# Substitutions in a minibinder against a ClbS/DfsB family protein

The target is a ClbS/DfsB family four-helix bundle protein from a Chloroflexia bacterium.

Target sequence: MTEAQPGPANKAELLDDVKKRWNAFVVYVDSLPREQWTAPADPAGWTVSDHVTHVTAWDQAVVELFRDRTPQQRTLGVSDAAWASGMDAINEEVRQRTMGRSIGTVKSERDATFAALLKHVSGFSDDDLERPGGEFGLEEGETCLREVLVGYLGGHYDEHRKHMATIVEG

Starting binder: MREDFSLDVRLPDGREIRISYRDGRLYREEGDRRYPIRGYLFRFSPFFILIIVFLENRWYYISAER

Co-folded model of the target and the binder:
Amino acid sequence: MTEAQPGPANKAELLDDVKKRWNAFVVYVDSLPREQWTAPADPAGWTVSDHVTHVTAWDQAVVELFRDRTPQQRTLGVSDAAWASGMDAINEEVRQRTMGRSIGTVKSERDATFAALLKHVSGFSDDDLERPGGEFGLEEGETCLREVLVGYLGGHYDEHRKHMATIVEG
Amino acid sequence: MREDFSLDVRLPDGREIRISYRDGRLYREEGDRRYPIRGYLFRFSPFFILIIVFLENRWYYISAER
Repeated sequence: MTEAQPGPANKAELLDDVKKRWNAFVVYVDSLPREQWTAPADPAGWTVSDHVTHVTAWDQAVVELFRDRTPQQRTLGVSDAAWASGMDAINEEVRQRTMGRSIGTVKSERDATFAALLKHVSGFSDDDLERPGGEFGLEEGETCLREVLVGYLGGHYDEHRKHMATIVEG
Repeated sequence: MREDFSLDVRLPDGREIRISYRDGRLYREEGDRRYPIRGYLFRFSPFFILIIVFLENRWYYISAER
């Protein structure tokens, strides 16, 4: 049995949600000693550092999509084969491309990318947020931009934070 | 098929519903009937999925382990 949460009702609630979940994500990972970033790995082989660079990679894909409609595949740097295969293959190629970066670089890129993304999100009107996300290149269907951004942003940050806690504590 | 699944979900008002994902589409299950619903599914990691669904004139999000 899984609990459903109501989505944010408007721009103000969306921004509050994004900032809250981003802060929780950053505070958590920045509290970890250096060795915890690179030694413990989950069953798929992802370290804390990999989870952080994964979040940054997807944030950057959204930034570039909003900026000039750059296709997500291009920003993520993922092969046609992986793109055709599905999200697990996509995310593994992203992990392979981004592994090995210094923790300082990972933190710097994480923060710069989120700042750019938040600037774009803050620029949407309430009316924009009620339009289908597909009008902004994010989602094929009829889900409004406001809710699509829950998935790409706050929901994404919160799920990776919770998962990383199980790696560190297990 | 490894993409298809069903979930039992509790809404904030305490009602329990069943949703399913089949052939790239989201449904609400009621008895032996299946009704298409609006939504989107995110698979950002090998460990969880995030599902955005429109039910009864409002949006909900659901986080589930894979």

Every structure and every effect on binding described here is computed, not measured.

## Candidate 1: Y61I

Binder Y61, on strand 7, pairs its backbone with target Q5, hydrogen-bonds to R21, and lies against the target's Q5–G7 stretch and V150. The Y61I variant is predicted to bind about as strongly as the parent sequence, here the starting binder, and is not kept. I61 loses R21 but retains the backbone pairing and touches G7 and V150, suggesting that the tyrosine hydroxyl is dispensable.

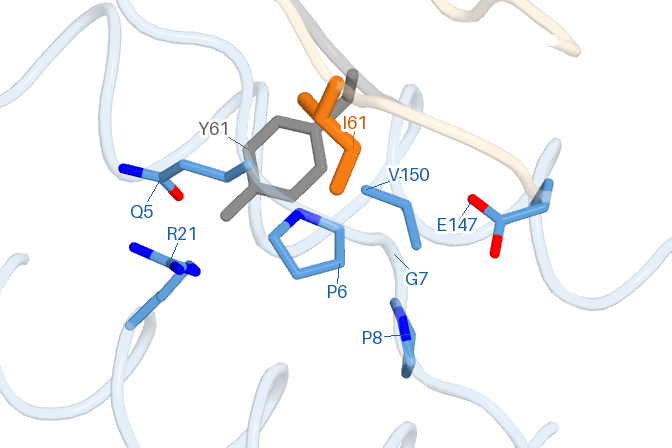
Y61I near target Q5, G7, R21 and V150, with the old side chain gray, the new one orange and target residues blue. Dashes in these pictures mark polar contacts in a single prediction; only those that persist from model to model count as bonds in the text.

## Candidate 2: Y40N

Binder Y40, on strand 5, only grazes target E139 and T143. Predicted affinity improves with Y40N, which enters the parent sequence. N40 hydrogen-bonds to target T143, and binder I52 gains contact with target V150. A short polar side chain probably suits this polar spot better than a bulky ring.

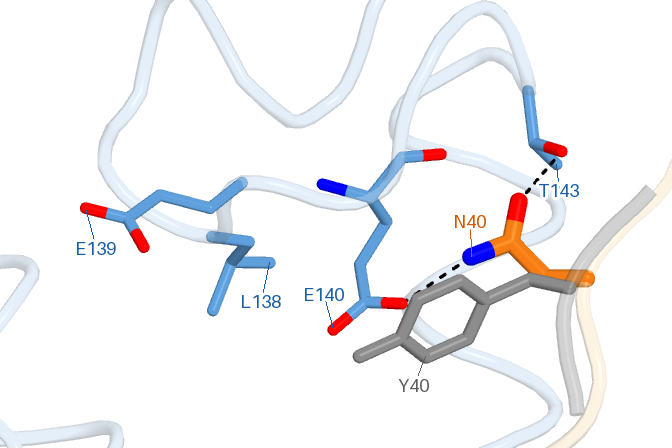
Y40N beside target E139, E140 and T143.

## Candidate 3: W59L

Binder W59, on strand 7, makes a backbone hydrogen bond with target G7 and rests against T143 and E147. Swapping in W59L leaves a much weaker binder in the prediction, so it is set aside. L59 keeps the backbone bond and E147 but trades T143 for side-chain contact with G7. Binder D8 and R10 also lose contact with target M1. These modest changes do not readily explain so large a drop.

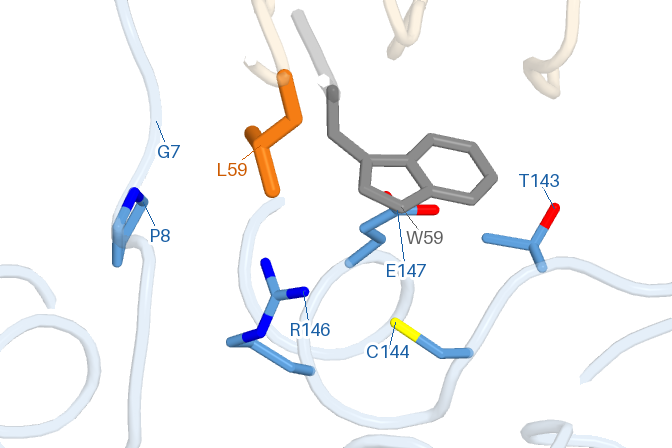
W59L among target G7, T143 and E147.

## Candidate 4: F47I

Binder F47 sits in a loop and touches target D42, A44, H51 and H163. After F47I, the binder is expected to show a large loss in affinity, and the parent sequence stands. The variant cannot be placed reliably on the target. A branched side chain may be unable to replace the flat ring against these histidines.

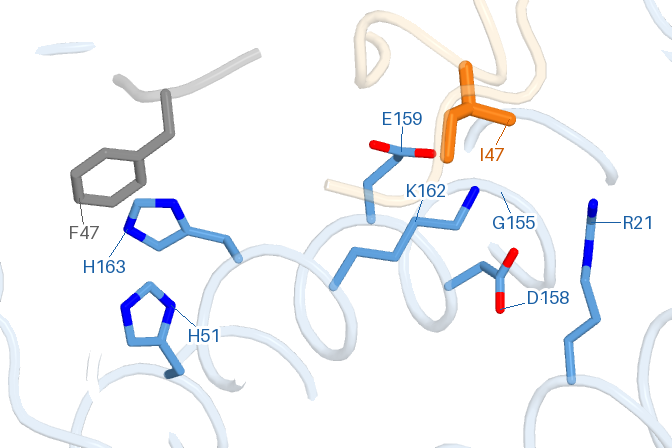
F47I, with the variant laid onto the earlier design's pose, near target H51, E159 and H163.

## Candidate 5: F48V

Binder F48, on strand 6, lies against target E159 and H160. Grafting F48V onto the parent sequence loosens its predicted grip, and F48 stays. V48 touches E159 and H163, while binder F44 slips away from target W58 and Y152. The larger ring may help seat the neighboring loop.

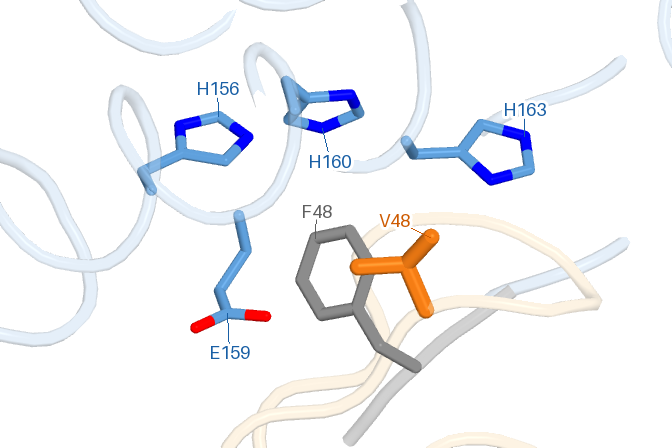
F48V beside target H156, E159, H160 and H163.

## Candidate 6: F44L, P46V and S63F

Binder loop residue F44 touches target W58, Y152 and H156, and its backbone hydrogen-bonds to H54 and N91. Binder P46 meets target W46, and binder S63 hydrogen-bonds to target E159. F44L, P46V and S63F together shift predicted binding very unfavorably and are discarded. No dependable bound arrangement emerges. Losing proline's rigidity or serine's hydrogen bond could matter, but no single substitution can be blamed.

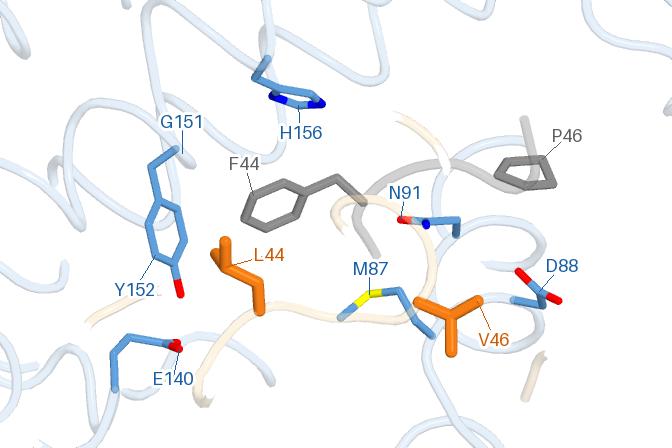
F44L and P46V, with the variant laid onto the earlier design's pose, near target N91, Y152 and H156.

## Candidate 7: F44V, F48K and Y61R

Binder F44 meets target W58, Y152 and H156, binder F48 covers target E159 and H160, and binder Y61 hydrogen-bonds to target Q5 and R21. It seems from the modelling that this variant binds far less strongly than the parent sequence, and it is dropped.

V44 loses target W58, Y152 and N91. K48 forms a salt bridge with target E159, and R61 forms one with target D17 while approaching the like-charged R21. The new ion pairs apparently cannot offset the lost packing and possible repulsion, though the effects are not separable.

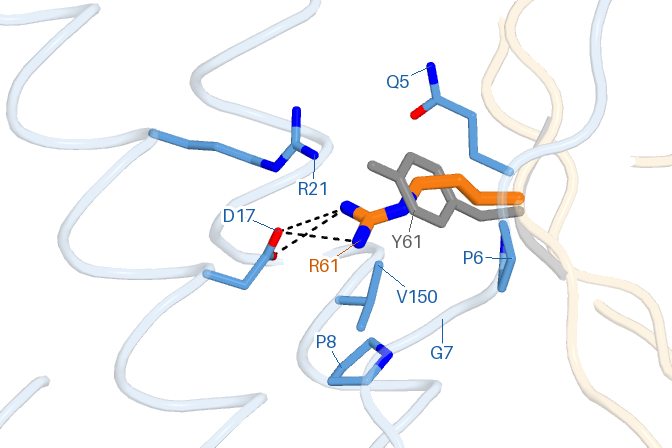
Y61R near target Q5, D17, R21 and V150.

## Candidate 8: F44L, F54R and Y61I

Binder F44 sits against target W58, Y152 and H156, and binder Y61 against target Q5, P6, R21 and V150. Binder F54, on strand 6, has no consistent partner on the target. Predicted affinity improves, and all three substitutions join the parent sequence.

L44 preserves the contacts of F44, including the backbone bonds to target H54 and N91, so leucine appears to fit this hydrophobic site. I61 touches target G7 and V150, R54 finds no consistent partner, and binder F48 gains target H156. The gain cannot be assigned to any one substitution.

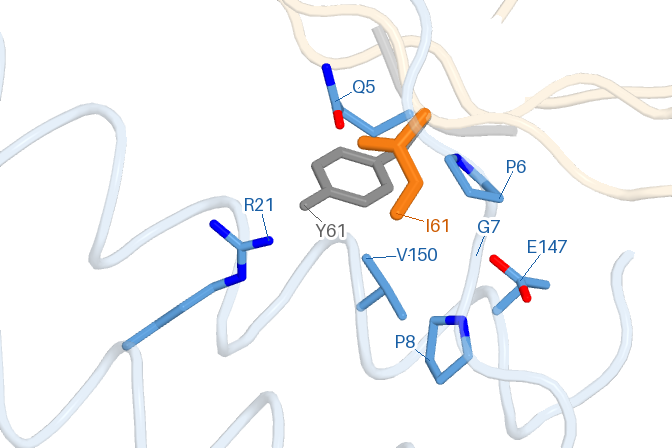
Y61I near target Q5, G7, R21 and V150.

## Candidate 9: R43Q

Binder R43, in a loop, only brushes target M87 and N91. Swapping in R43Q is predicted to leave an equally good binder, and it is not adopted. Q43 still brushes M87, so the positive charge seems to contribute little.

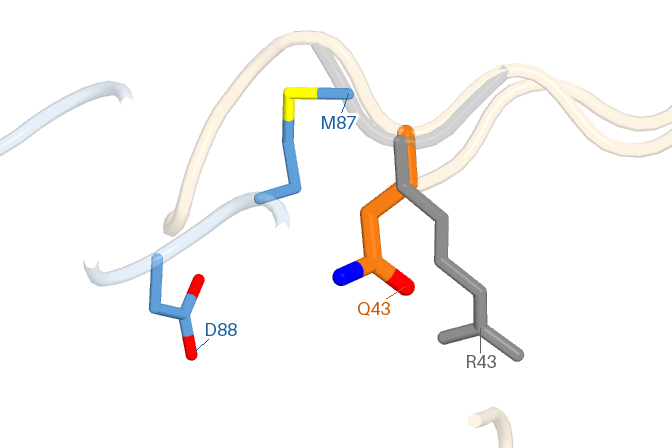
R43Q beside target M87 and D88.

## Candidate 10: L44F, F47R and I61F

Binder L44 touches target W58, Y152 and H156, binder F47 spans target D42, A44, W46, H51 and H163, and binder I61 meets target G7 and V150. After L44F, F47R and I61F, the model shows a large loss in affinity, and the parent sequence is retained.

F61 makes broad contact, but R47 merely grazes target T166, and F44 loses its backbone bonds to target H54 and N91. Since F44 sat well in earlier designs, losing the ring at 47 is a plausible cause, although it is not isolated here.

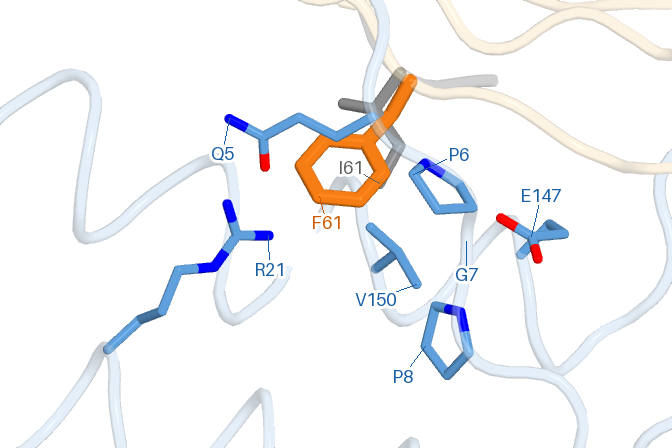
I61F near target Q5, P6, R21 and V150.

## Candidate 11: F48L

Binder F48 now covers target H156, E159 and H160. Grafting on F48L loosens the predicted grip, so it is not kept. L48 shifts to H160 and H163, and binder L44 loses target W58, Y152 and N91. As with valine, an aliphatic replacement seems to unseat the loop.

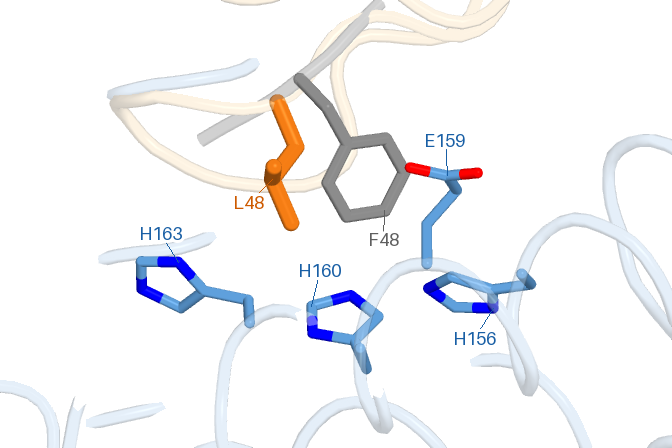
F48L beside target H156, E159, H160 and H163.

## Candidate 12: M1A

The binder's own M1 has only glancing contact with target S85. M1A, when placed in the parent sequence, leaves predicted binding where it was and is not carried forward. A1 makes no lasting contact, consistent with a terminus that contributes little.

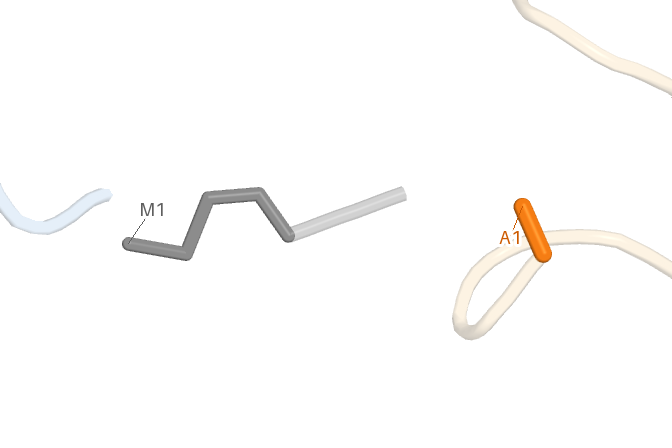
M1A, with the old binder laid onto the new pose and no target residue close enough to be drawn.

## Candidate 13: E16K

Binder E16, on strand 2, touches target M1. The E16K variant appears in the model to bind about as strongly as the parent sequence, which stays unchanged. K16 makes the same contact, so the sign of the charge probably matters little.

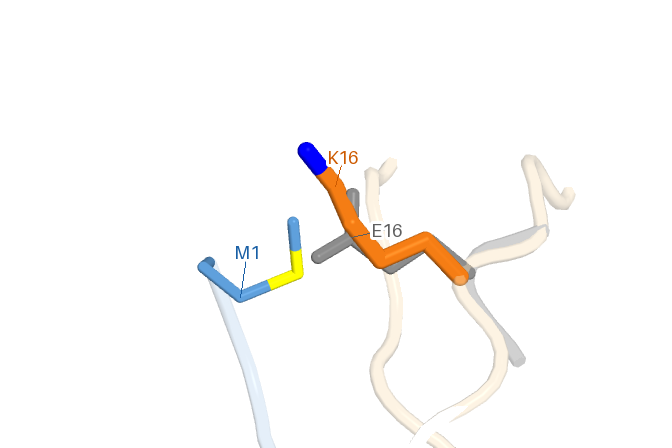
E16K beside target M1.

## Candidate 14: F47H

Binder F47 lies among target D42, A44, W46, H51 and H163. Predicted affinity worsens with F47H, and phenylalanine is retained. H47 holds no lasting contact, and binder L44 loses target W58 and N91. A smaller, more polar ring appears insufficient to anchor this loop.

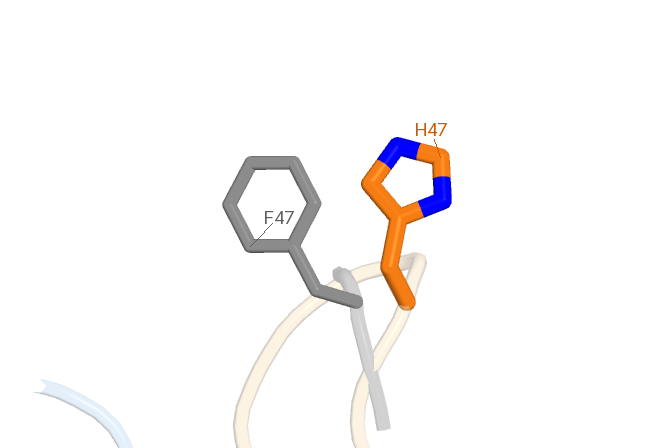
F47H, with the old binder laid onto the new pose and no target residue close enough to be drawn.

## Candidate 15: W59L

Binder W59 still pairs with the backbone of target G7 and rests against T143 and E147. Swapping in W59L now gives a stronger predicted binder, which becomes the parent sequence. L59 touches G7 and E147, while binder R38 gains target T143 and binder I52 gains target G151. Binder R54 also nears the like-charged target R146.

Leucine's own contacts match those in candidate 3, so they cannot explain the reversal. The parent sequence has since acquired F44L, F54R and Y61I, which may let the sheet settle differently around a smaller residue.

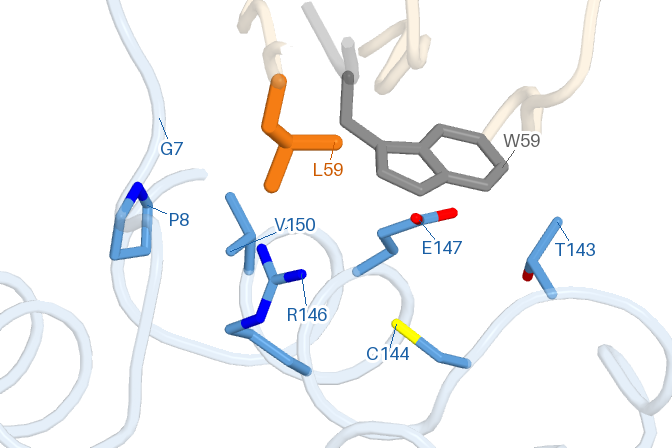
W59L among target G7, T143, R146 and E147.

## Candidate 16: R43Q

Binder R43 remains in slight contact with target M87 and N91. After R43Q, the binder is expected to show parity in affinity with the parent sequence, and R43 stays. Q43 skims M87 and D88, again suggesting a peripheral position.

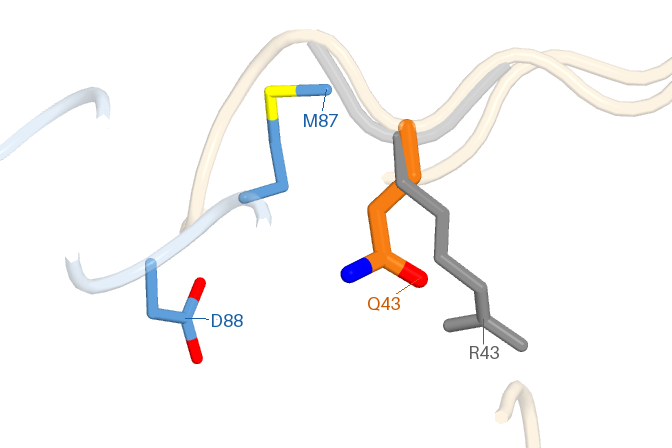
R43Q beside target M87 and D88.

## Candidate 17: N40S

Binder N40 touches and hydrogen-bonds to target T143. Grafting on N40S leaves the predicted grip unchanged, and N40 is kept. Serine preserves the hydrogen bond, so either small polar residue seems adequate.

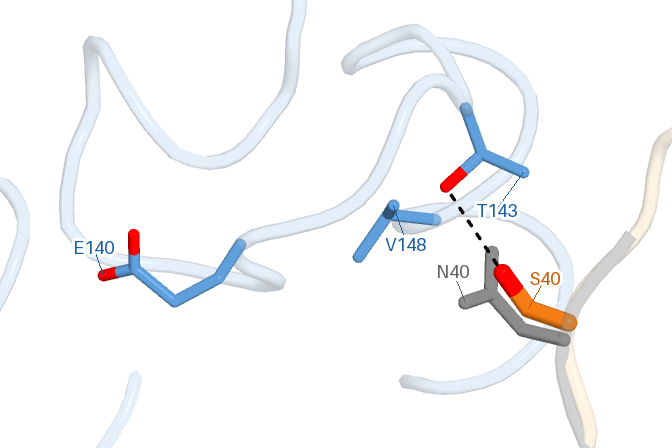
N40S near target E140, T143 and V148.

## Candidate 18: R10E, F42K and F47V

Binder R10, on strand 1, forms a salt bridge with target E3 and backbone bonds with T2 and A4. Binder F42, on strand 5, covers target V148, G151 and Y152, and binder F47 occupies the site around target H51 and H163. Placed in the parent sequence, R10E, F42K and F47V shift predicted binding very unfavorably and are discarded.

E10 keeps the backbone bonds but faces the like-charged E3. K42 pairs with target E139 but loses V148 and G151, and V47 retains only H163. Repulsion and lost hydrophobic contact could both contribute, in unknown shares.

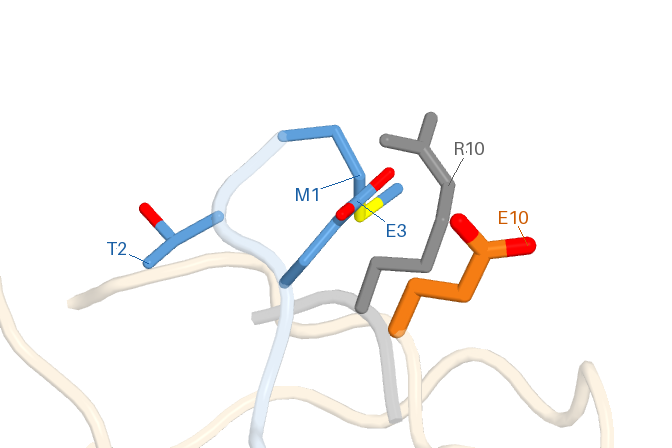
R10E beside target M1, T2 and E3.

## The resulting design

The best design is candidate 15, carrying Y40N, F44L, F54R, W59L and Y61I. It is predicted to bind far better than the starting binder, with a confidently modelled interface. In this complex, binder R54 forms salt bridges with target E130 and E147 despite the nearby R146.

Final binder: MREDFSLDVRLPDGREIRISYRDGRLYREEGDRRYPIRGNLFRLSPFFILIIVRLENRLYIISAER

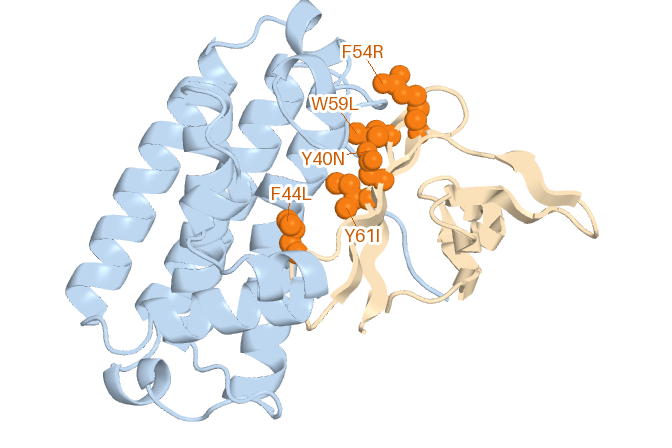
The whole final complex, with the target pale blue, the binder pale orange and side chains that differ from the start as orange spheres.

## What the predictions favor

The predictions favor a well-seated hydrophobic loop and its flanking strands. Binder position 44 takes leucine or phenylalanine against target W58, Y152 and H156, with its backbone bonded to H54 and N91. Phenylalanine is preferred at binder 47, near target H51 and H163, and at binder 48, over target H156, E159 and H160. Binder F42, P46, S63 and R10 are prudent to keep, though they were changed only in combinations.

Binder strands 1 and 7 hold the target's N-terminal segment through backbone hydrogen bonds. Isoleucine suffices at binder 61, while leucine at 59 is favored only in the later background that includes L44, R54 and I61. Binder 40 suits a small polar residue that can hydrogen-bond to target T143. Binder positions 1, 16 and 43 tolerate the substitutions tried.

The predictions argue against replacing the rings at binder 47 and 48. They also caution, from combined substitutions only, against trading hydrophobic packing for salt bridges or placing like charges beside target E3 and R21.